A binder for the chloroplast ribosomal protein uS11c of Halimedineae faces a chemically mixed surface. Exposed strands display greasy side chains, which favor burial, beside lysines and backbone groups that need polar partners once water is displaced.

Target sequence: MKNLNILVIHIKATFNNTILTLTNKRGQVLIWVSAGSCGFKGTKKGTAFAAKKVVEIFQKKSNDYFVRCQKIQIFVSGIGPGRGKTLRGLNFQKLKKLILIREMTKIPHNGCRPPRKRRL

Starting nanobody: QVQLQESGGGLVQAGGSLRLSCVASGRINDGNRMVWFRQAPGKERKFVAAILGGNAKYAESVKGRFTISRDNAKNTVHLQMNSLKPEDTAVYYCHSEHIGSEPEYWGKGTQVTVSS

A model of the two together, with the target as the first chain:
Amino acid sequence: MKNLNILVIHIKATFNNTILTLTNKRGQVLIWVSAGSCGFKGTKKGTAFAAKKVVEIFQKKSNDYFVRCQKIQIFVSGIGPGRGKTLRGLNFQKLKKLILIREMTKIPHNGCRPPRKRRL
Amino acid sequence: QVQLQESGGGLVQAGGSLRLSCVASGRINDGNRMVWFRQAPGKERKFVAAILGGNAKYAESVKGRFTISRDNAKNTVHLQMNSLKPEDTAVYYCHSEHIGSEPEYWGKGTQVTVSS
């Protein structure tokens, strides 16, 4: 058996940035794309528009890995504007390999929304 | 939790070199994206270089002159800056965030001044 076979897409979407990272099951980083690496600066990095660009580039760079893998997991964290854009933009219907979406966002114990730093 | 401390800044002549270090008080690993930013007076903070796992990315203005590296055993990230130019003058900040959690951490910055 040669490859493996499970890839993990880490989506981190905060109010400050959107980052997509592709790893294998062992956590070894294969590809990453962030709003900054796509040319967005300052407060624009946390926008849904920046996240759309991030997911487009990420899918293009990751396509060969997606074709060769057997299964894909998504780990998502953060509640920023890019969260929905990245989840919707990662269209795995064509690949049919998505087996798991896991929420990694931590929620404060007392039930309040997660703290946000504000910038603008 | 994680505190970041930069060092290695100073005054250097154009064409010279400096090596910045960023030491983390908490553990960092390959899932921590480590970033150098810089900010000149009166300007927005700008991306310089980042590393996640073994994968580095650079701003176009520093490609070929700067190299980011990490030493996870020492909880340290370095920025080797060669062929320095006056426009590299800025406060350089170290930044860390993990791909699986929201918190971001910033150092206090270290001044780099490149004289003509």
């Amino acid at each position: 058996m040669k490859n493996l076979n499970i890839l993990v897409i880490h989506i981190k979407a905060t109010f400050n940035n959107t980052i997509l990272t592709l790893t294998n099951k062992r956590g070894q980083v294969l590809i990453w794309v962030s709003a900054g690496s796509c040319g967005f600066k300052g407060t624009k990095k946390g926008t849904a528009f920046a996240a759309k660009k991030v997911v487009e580039i990420f899918q293009k760079k990751s396509n060969d890995y997606f074709v060769r893998c057997q299964k894909i997991q998504i780990f998502v964290s953060g509640i920023g504007p890019g969260r929905g854009k990245t989840l919707r933009g990662l269209n795995f219907q064509k690949l049919k390999k998505l087996i798991l979406i896991r929420e990694m966002t931590k929620i404060p114990h007392n039930g309040c929304r997660p703290p946000r730093k504000r910038r603008l | 939790q994680v505190q970041l401390q930069e060092s290695g800044g100073g005054l250097v002549q154009a064409g010279g070199s400096l090596r910045l270090s960023c030491v983390a008080s908490g553990r960092i690993n390959d899932g921590n994206r480590m970033v150098w930013f810089r900010q000149a007076p009166g300007k927005e903070r700008k991306f310089v270089a980042a590393i996640l796992g073994g994968n580095a990315k650079y701003a176009e203005s520093v490609k070929g002159r700067f190299t980011i590296s990490r030493d996870n055993a020492k909880n340290t990230v370095h920025l080797q800056m060669n062929s320095l130019k006056p426009e590299d003058t800025a406060v350089y900040y170290c930044h860390s965030e993990h791909i699986g959690s929201e918190p971001e951490y910033w150092g206090k910055g270290t001044q780099v001044t490149v004289s003509s």

Both chains are numbered sequentially, without an antibody scheme. All structures and binding outcomes here are predictions, with no affinity measurements behind them.

Initially, the binder's CDR2 loop lies against target Val29 and Trp32, while CDR3 meets target His10, Lys12 and their neighbors. Each mutant is compared with the baseline, the best design so far. Replacements are always in the binder and come in pairs, so neither can be judged alone.

## Mutant 1

G100M and E102H alter CDR3, where Gly100 grazes target Ser77 and Met104, and Glu102 rests on target Thr14 and Gly78. The pair is predicted to diminish binding. Met100 gains packing around target His10 and a backbone hydrogen bond to Ser77, but the pose shifts and binder Glu97 leaves target Ile19. The added bulk may displace the loop.

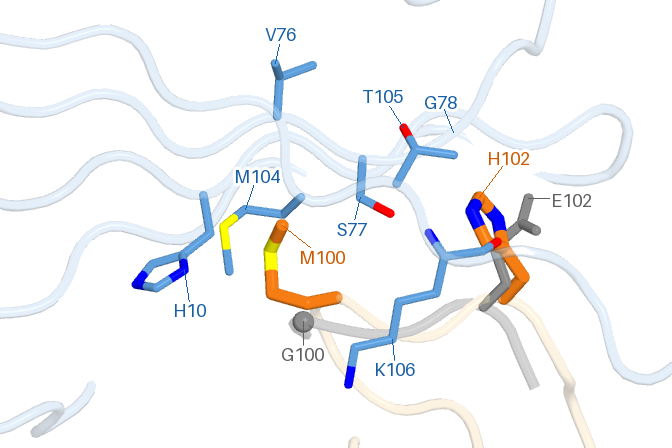
G100M and E102H near target His10, Ser77 and Met104, with old side chains gray, new ones orange and target residues blue. Here and below, any dashes link polar atoms that lie close in one sampled model; some don't hold up in repeat predictions, and the text doesn't count them.

## Mutant 2

E102D shortens the acid beside target Thr14, and P103I replaces a proline skimming target Lys12. Predicted binding is greatly diminished. Neither new residue packs firmly, and binder Glu104 loses its hydrogen bond to target Asn16. Proline's rigidity may help position CDR3.

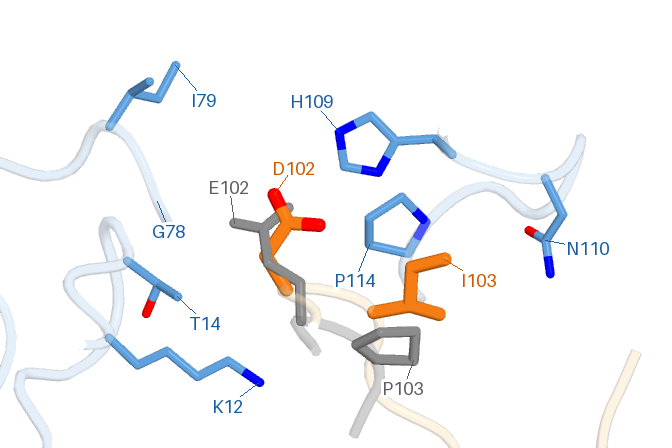
E102D and P103I near target Lys12, Thr14 and Gly78.

## Mutant 3

L52W and K57M change CDR2. Leu52 nestles among target Thr21, Val29 and Trp32; Lys57 lies against Trp32 and hydrogen-bonds to its backbone. This is predicted to diminish binding sharply. No reliable complex emerges, perhaps because tryptophan fits poorly and methionine cannot donate that bond.

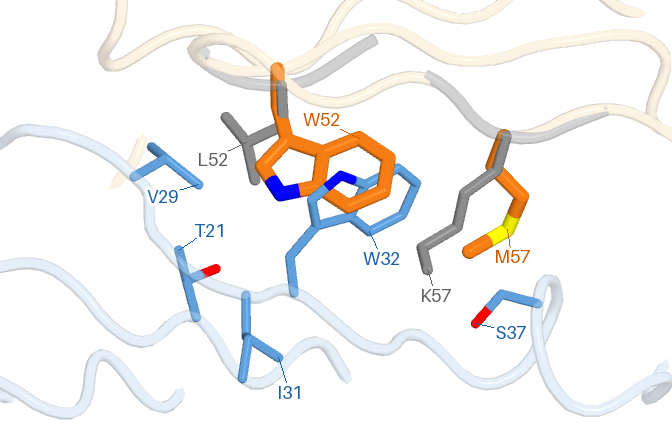
L52W and K57M laid onto the baseline pose, near target Thr21, Val29 and Trp32.

## Mutant 4

L52S changes the same leucine, while E97N removes CDR3's salt bridge to target Lys12. Again, predicted binding is severely diminished. The docking is uncertain, but giving up both hydrophobic burial and a charge pair is a plausible cause.

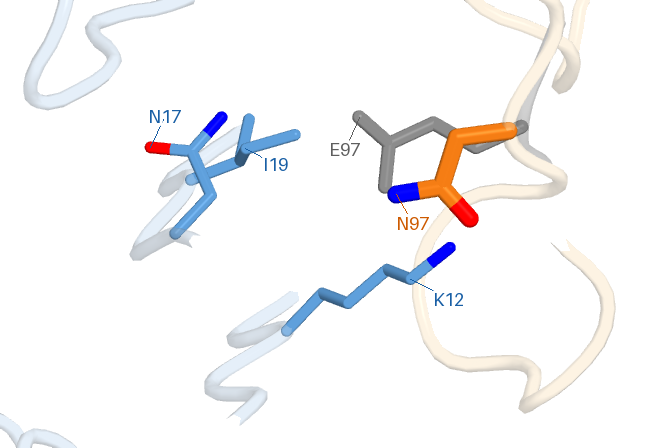
E97N laid onto the baseline pose, near target Lys12, Asn17 and Ile19.

## Mutant 5

L52Y puts a ring at the contact with target Val29 and Trp32, and E104Q neutralizes the CDR3 partner of target Asn16. The model predicts greatly diminished binding and settles on no clear pose. With larger and smaller substitutes faring alike, Leu52 may be a close steric match.

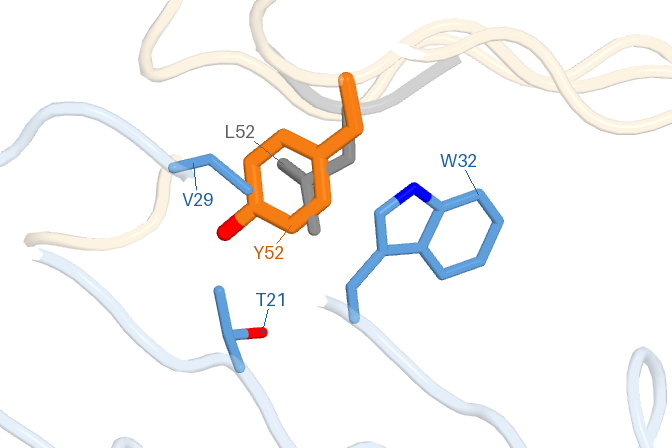
L52Y near target Thr21, Val29 and Trp32.

## Mutant 6

In CDR3, I99A trims a side chain lying on target His10 and Thr21; S101D changes a residue whose backbone bonds to target Lys12. Together they are predicted to diminish binding steeply. No dependable pose results, though lost packing or a disturbed backbone could be responsible.

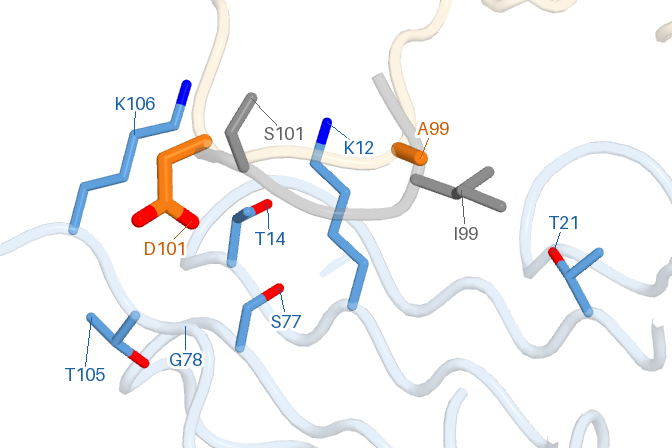
I99A and S101D near target Lys12, Thr14 and Thr21.

## Mutant 7

R33L replaces a CDR1 arginine lying across target Ile19 and Trp32, and E102L replaces the glutamate on target Thr14 and Gly78. This mutant is predicted to boost binding and becomes the baseline. Leu33 keeps the Trp32 contact, while Leu102 touches the target only lightly. Leucine may cover the hydrophobic patch without arginine's cost of partly burying a charge.

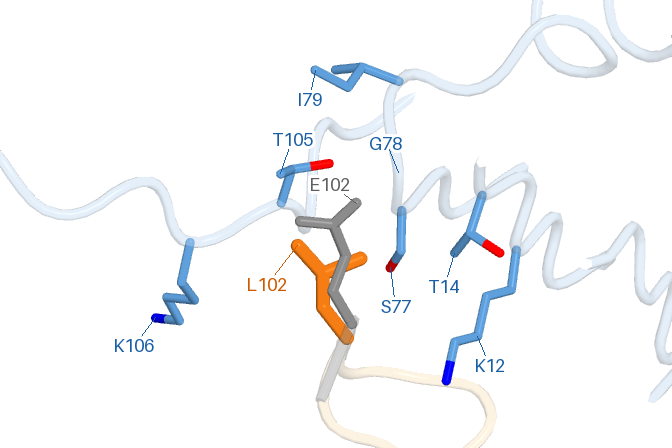
E102L near target Lys12, Thr14 and Gly78.

## Mutant 8

I51M changes a CDR2 residue with no lasting target contact. N55M replaces an asparagine hydrogen-bonded to the backbone at target Val29 and Trp32. Predicted binding is essentially unchanged, so the baseline stays. Met51 merely brushes Trp32. Met55 keeps the backbone bond to Trp32 and packs against target Val29 and Leu30, perhaps offsetting the lost side-chain bond.

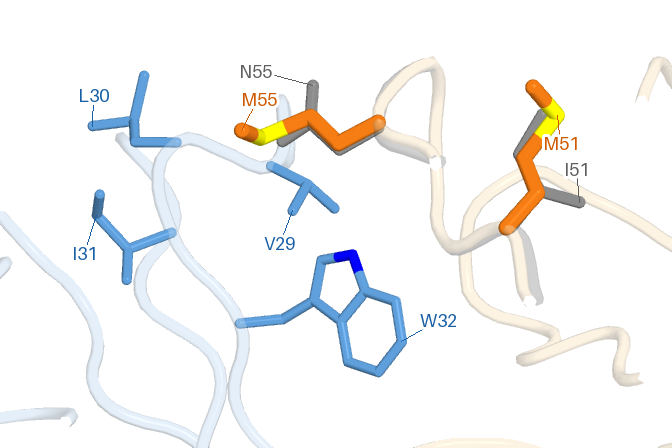
I51M and N55M near target Val29, Leu30 and Trp32.

## Mutant 9

G53R enlarges a CDR2 glycine just touching target Val29, and H98W replaces a CDR3 histidine whose backbone bonds to target Lys12. Binding is predicted to diminish drastically. Without a trustworthy pose the cause is unclear, although arginine adds positive charge against an already basic protein.

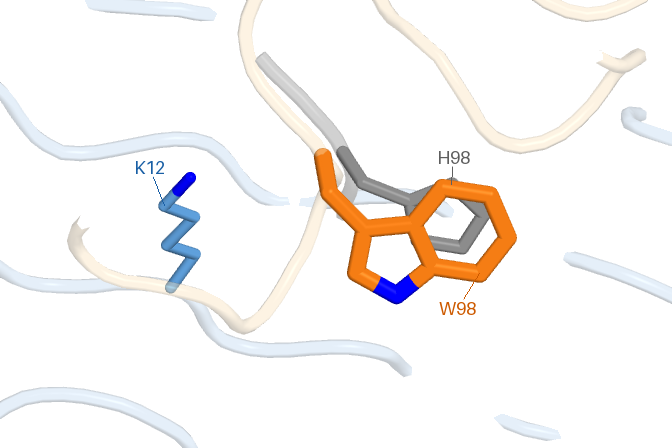
H98W laid onto the baseline pose, beside target Lys12.

## Mutant 10

G100L and L102I revisit light contacts near target Ser77 and Thr14, respectively. They are predicted to diminish binding. Ile102 now packs against Thr14, whereas Leu100 only grazes target His10, Ser77 and Met104. These contacts do not explain the decline.

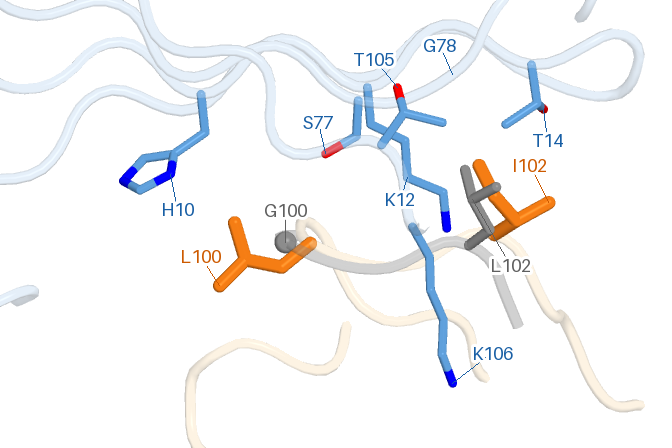
G100L and L102I near target His10, Thr14 and Ser77.

## Mutant 11

A50M lengthens a side chain pressed against target Trp32, and N55A removes the amide bonded to the target backbone at Val29. Predicted binding is heavily diminished, with no convincing docking. Methionine may crowd the tryptophan, while alanine offers little packing in return for the lost bond.

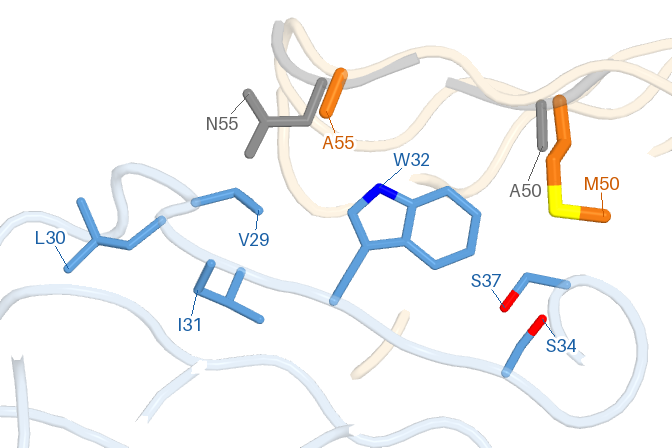
A50M and N55A near target Val29, Leu30 and Trp32.

## Mutant 12

D30E extends a CDR1 acid grazing target Val29, and N55G strips away the amide bonded to that same valine. The combination is predicted to diminish binding. Glu30 gains a hydrogen bond to the Val29 backbone, but Gly55 keeps only its backbone bond to target Trp32. Position 55 may need a side chain large enough to bond or pack.

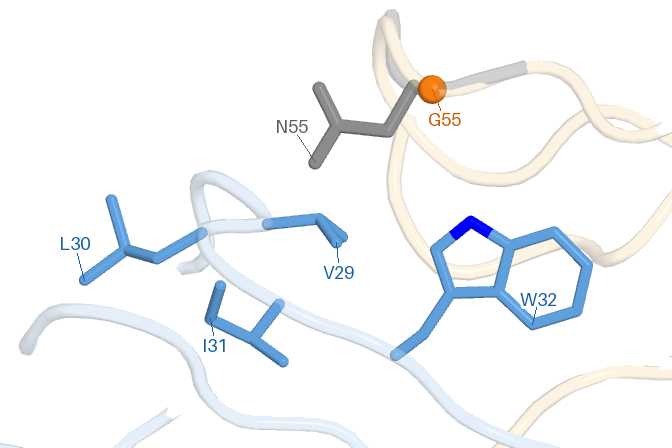
N55G near target Val29, Leu30 and Trp32.

## Mutant 13

G31F and G100V replace two glycines: the first, in CDR1, makes no regular contact, and the second skims target Ser77 and Met104. The model predicts boosted binding, making this the new baseline. Phe31 covers target His10, Thr23 and Gly27. Val100 packs against Met104 and bonds through its backbone to Ser77, while binder Glu97 gains a hydrogen bond to target Asn17. The ring probably buries unused surface, and compact valine may fit better than methionine or leucine.

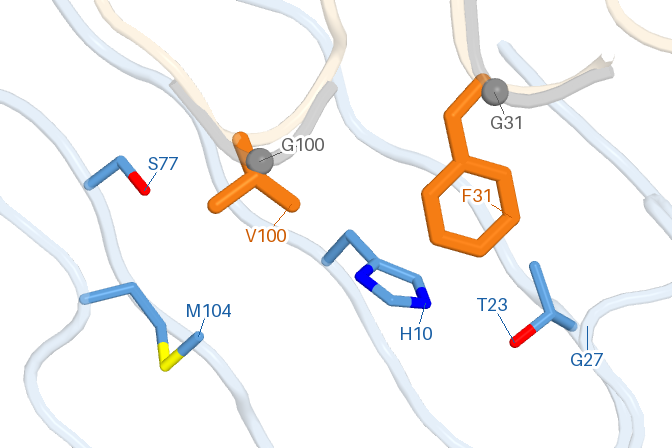
G31F and G100V near target His10, Thr23, Gly27, Ser77 and Met104.

## Mutant 14

G53D places an acid where glycine brushes target Val29, and I99L reshapes the side chain on target His10 and Thr21. Binding is predicted to diminish greatly. Leu99 retains both partners and Asp53 bonds to the Val29 backbone, yet binder Phe31, Leu52 and Asn55 each lose a contact. Small local changes may unseat neighboring residues.

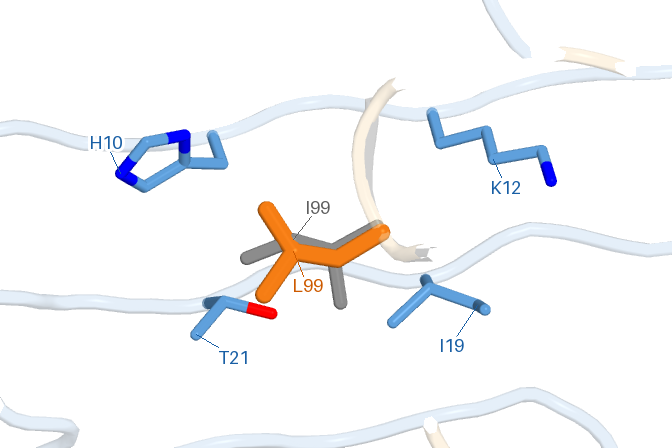
I99L near target His10, Ile19 and Thr21.

## Mutant 15

G53Q changes the same glycine, and L102T replaces a leucine whose backbone now bonds to target Lys12. Predicted binding holds level, and the baseline is retained. Gln53 hydrogen-bonds to the backbone of target Gly27 and Val29, and Thr102 meets target Thr14. However, binder Phe31 loses target His10 and Thr23, so gains and losses may cancel.

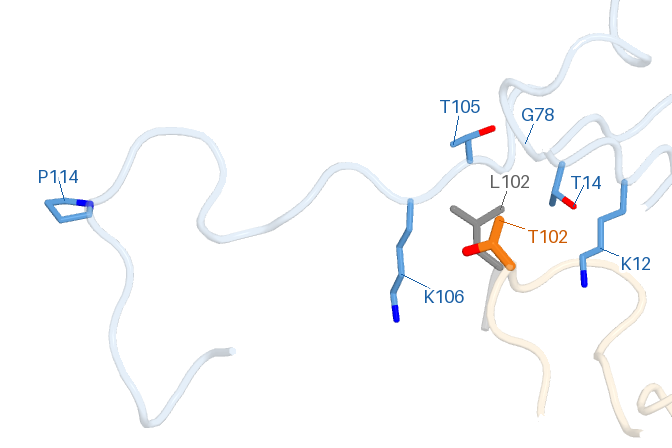
L102T near target Lys12, Thr14 and Gly78.

## Mutant 16

N55V removes an amide now bonded to the backbone of target Leu30. K57Q replaces the lysine that bonds to target Trp32 but sits near the like-charged target Lys61. The pair is predicted to boost binding and is carried forward. Val55 packs against target Val29 and Trp32, and both new residues retain their bonds to Trp32. Gln57 adds one to target Ser37. Added burial and relief of repulsion probably both help.

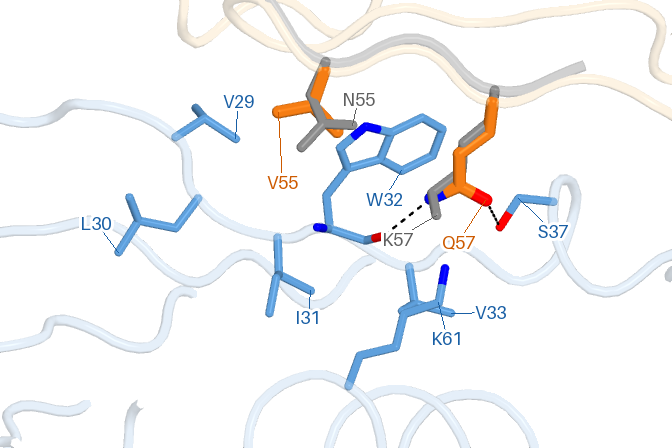
N55V and K57Q near target Val29, Trp32, Ser37 and Lys61.

## Mutant 17

L33V shortens the leucine on target Ile19 and Trp32, while A50Y enlarges the alanine against Trp32. Predicted binding is sharply diminished, and no credible pose remains. Tyrosine, like methionine, may be too large at position 50, and valine may not reach far enough.

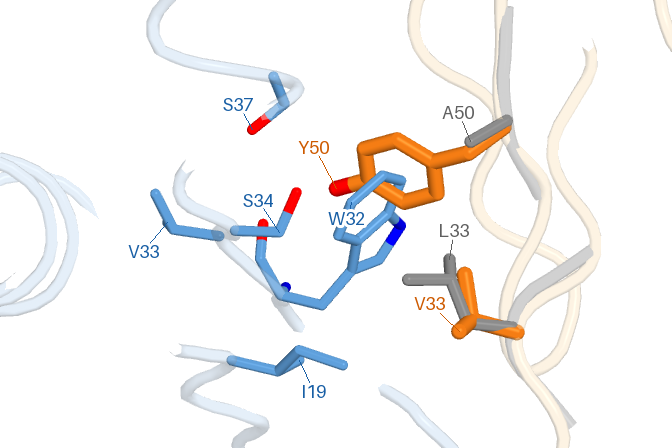
L33V and A50Y laid onto the baseline pose, near target Ile19 and Trp32.

## The resulting design

Mutant 16 is the best overall, combining G31F, R33L, N55V, K57Q, G100V and E102L. Its interface is modeled confidently, and it is predicted to bind far better than the starting nanobody.

Final sequence: QVQLQESGGGLVQAGGSLRLSCVASGRINDFNLMVWFRQAPGKERKFVAAILGGVAQYAESVKGRFTISRDNAKNTVHLQMNSLKPEDTAVYYCHSEHIVSLPEYWGKGTQVTVSS

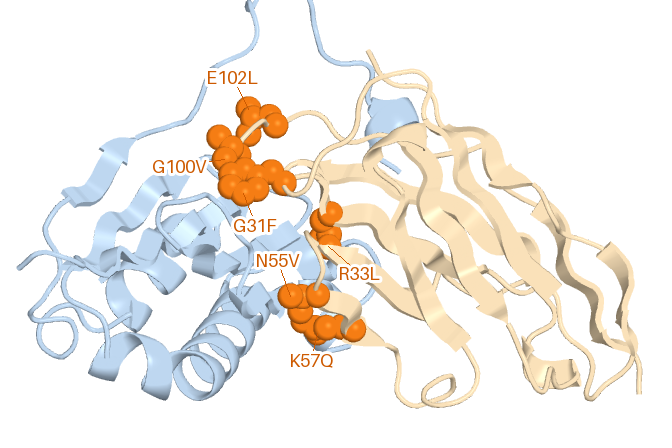
The final complex, with the target pale blue, the binder pale orange and side chains that differ from the start as orange spheres.

The predictions favor a closely fitted aliphatic cluster around target Ile19, Val29 and Trp32, formed by binder Leu33, Ala50, Leu52 and Val55. Beside it, they favor a neutral hydrogen-bond donor at binder position 57 and an aromatic ring at position 31, covering target His10 and Thr23.

In CDR3, the favored pattern pairs Glu97 with target Lys12, and Glu104 with target Asn16 and Arg119. Branched Ile99 and Val100 supply packing, while the backbone at positions 98, 100 and 101 bonds to target Lys12 and Ser77. Leucine is retained at position 102 but contributes little direct contact.

Bearing in mind that every replacement had a partner, the predictions argue against enlarging position 50, resizing Leu52, charging position 53, shrinking position 55 to alanine or glycine, lengthening position 100 beyond valine, or removing Pro103 or the acids at 97 and 104. New contacts appear most useful when they leave the existing ones in place.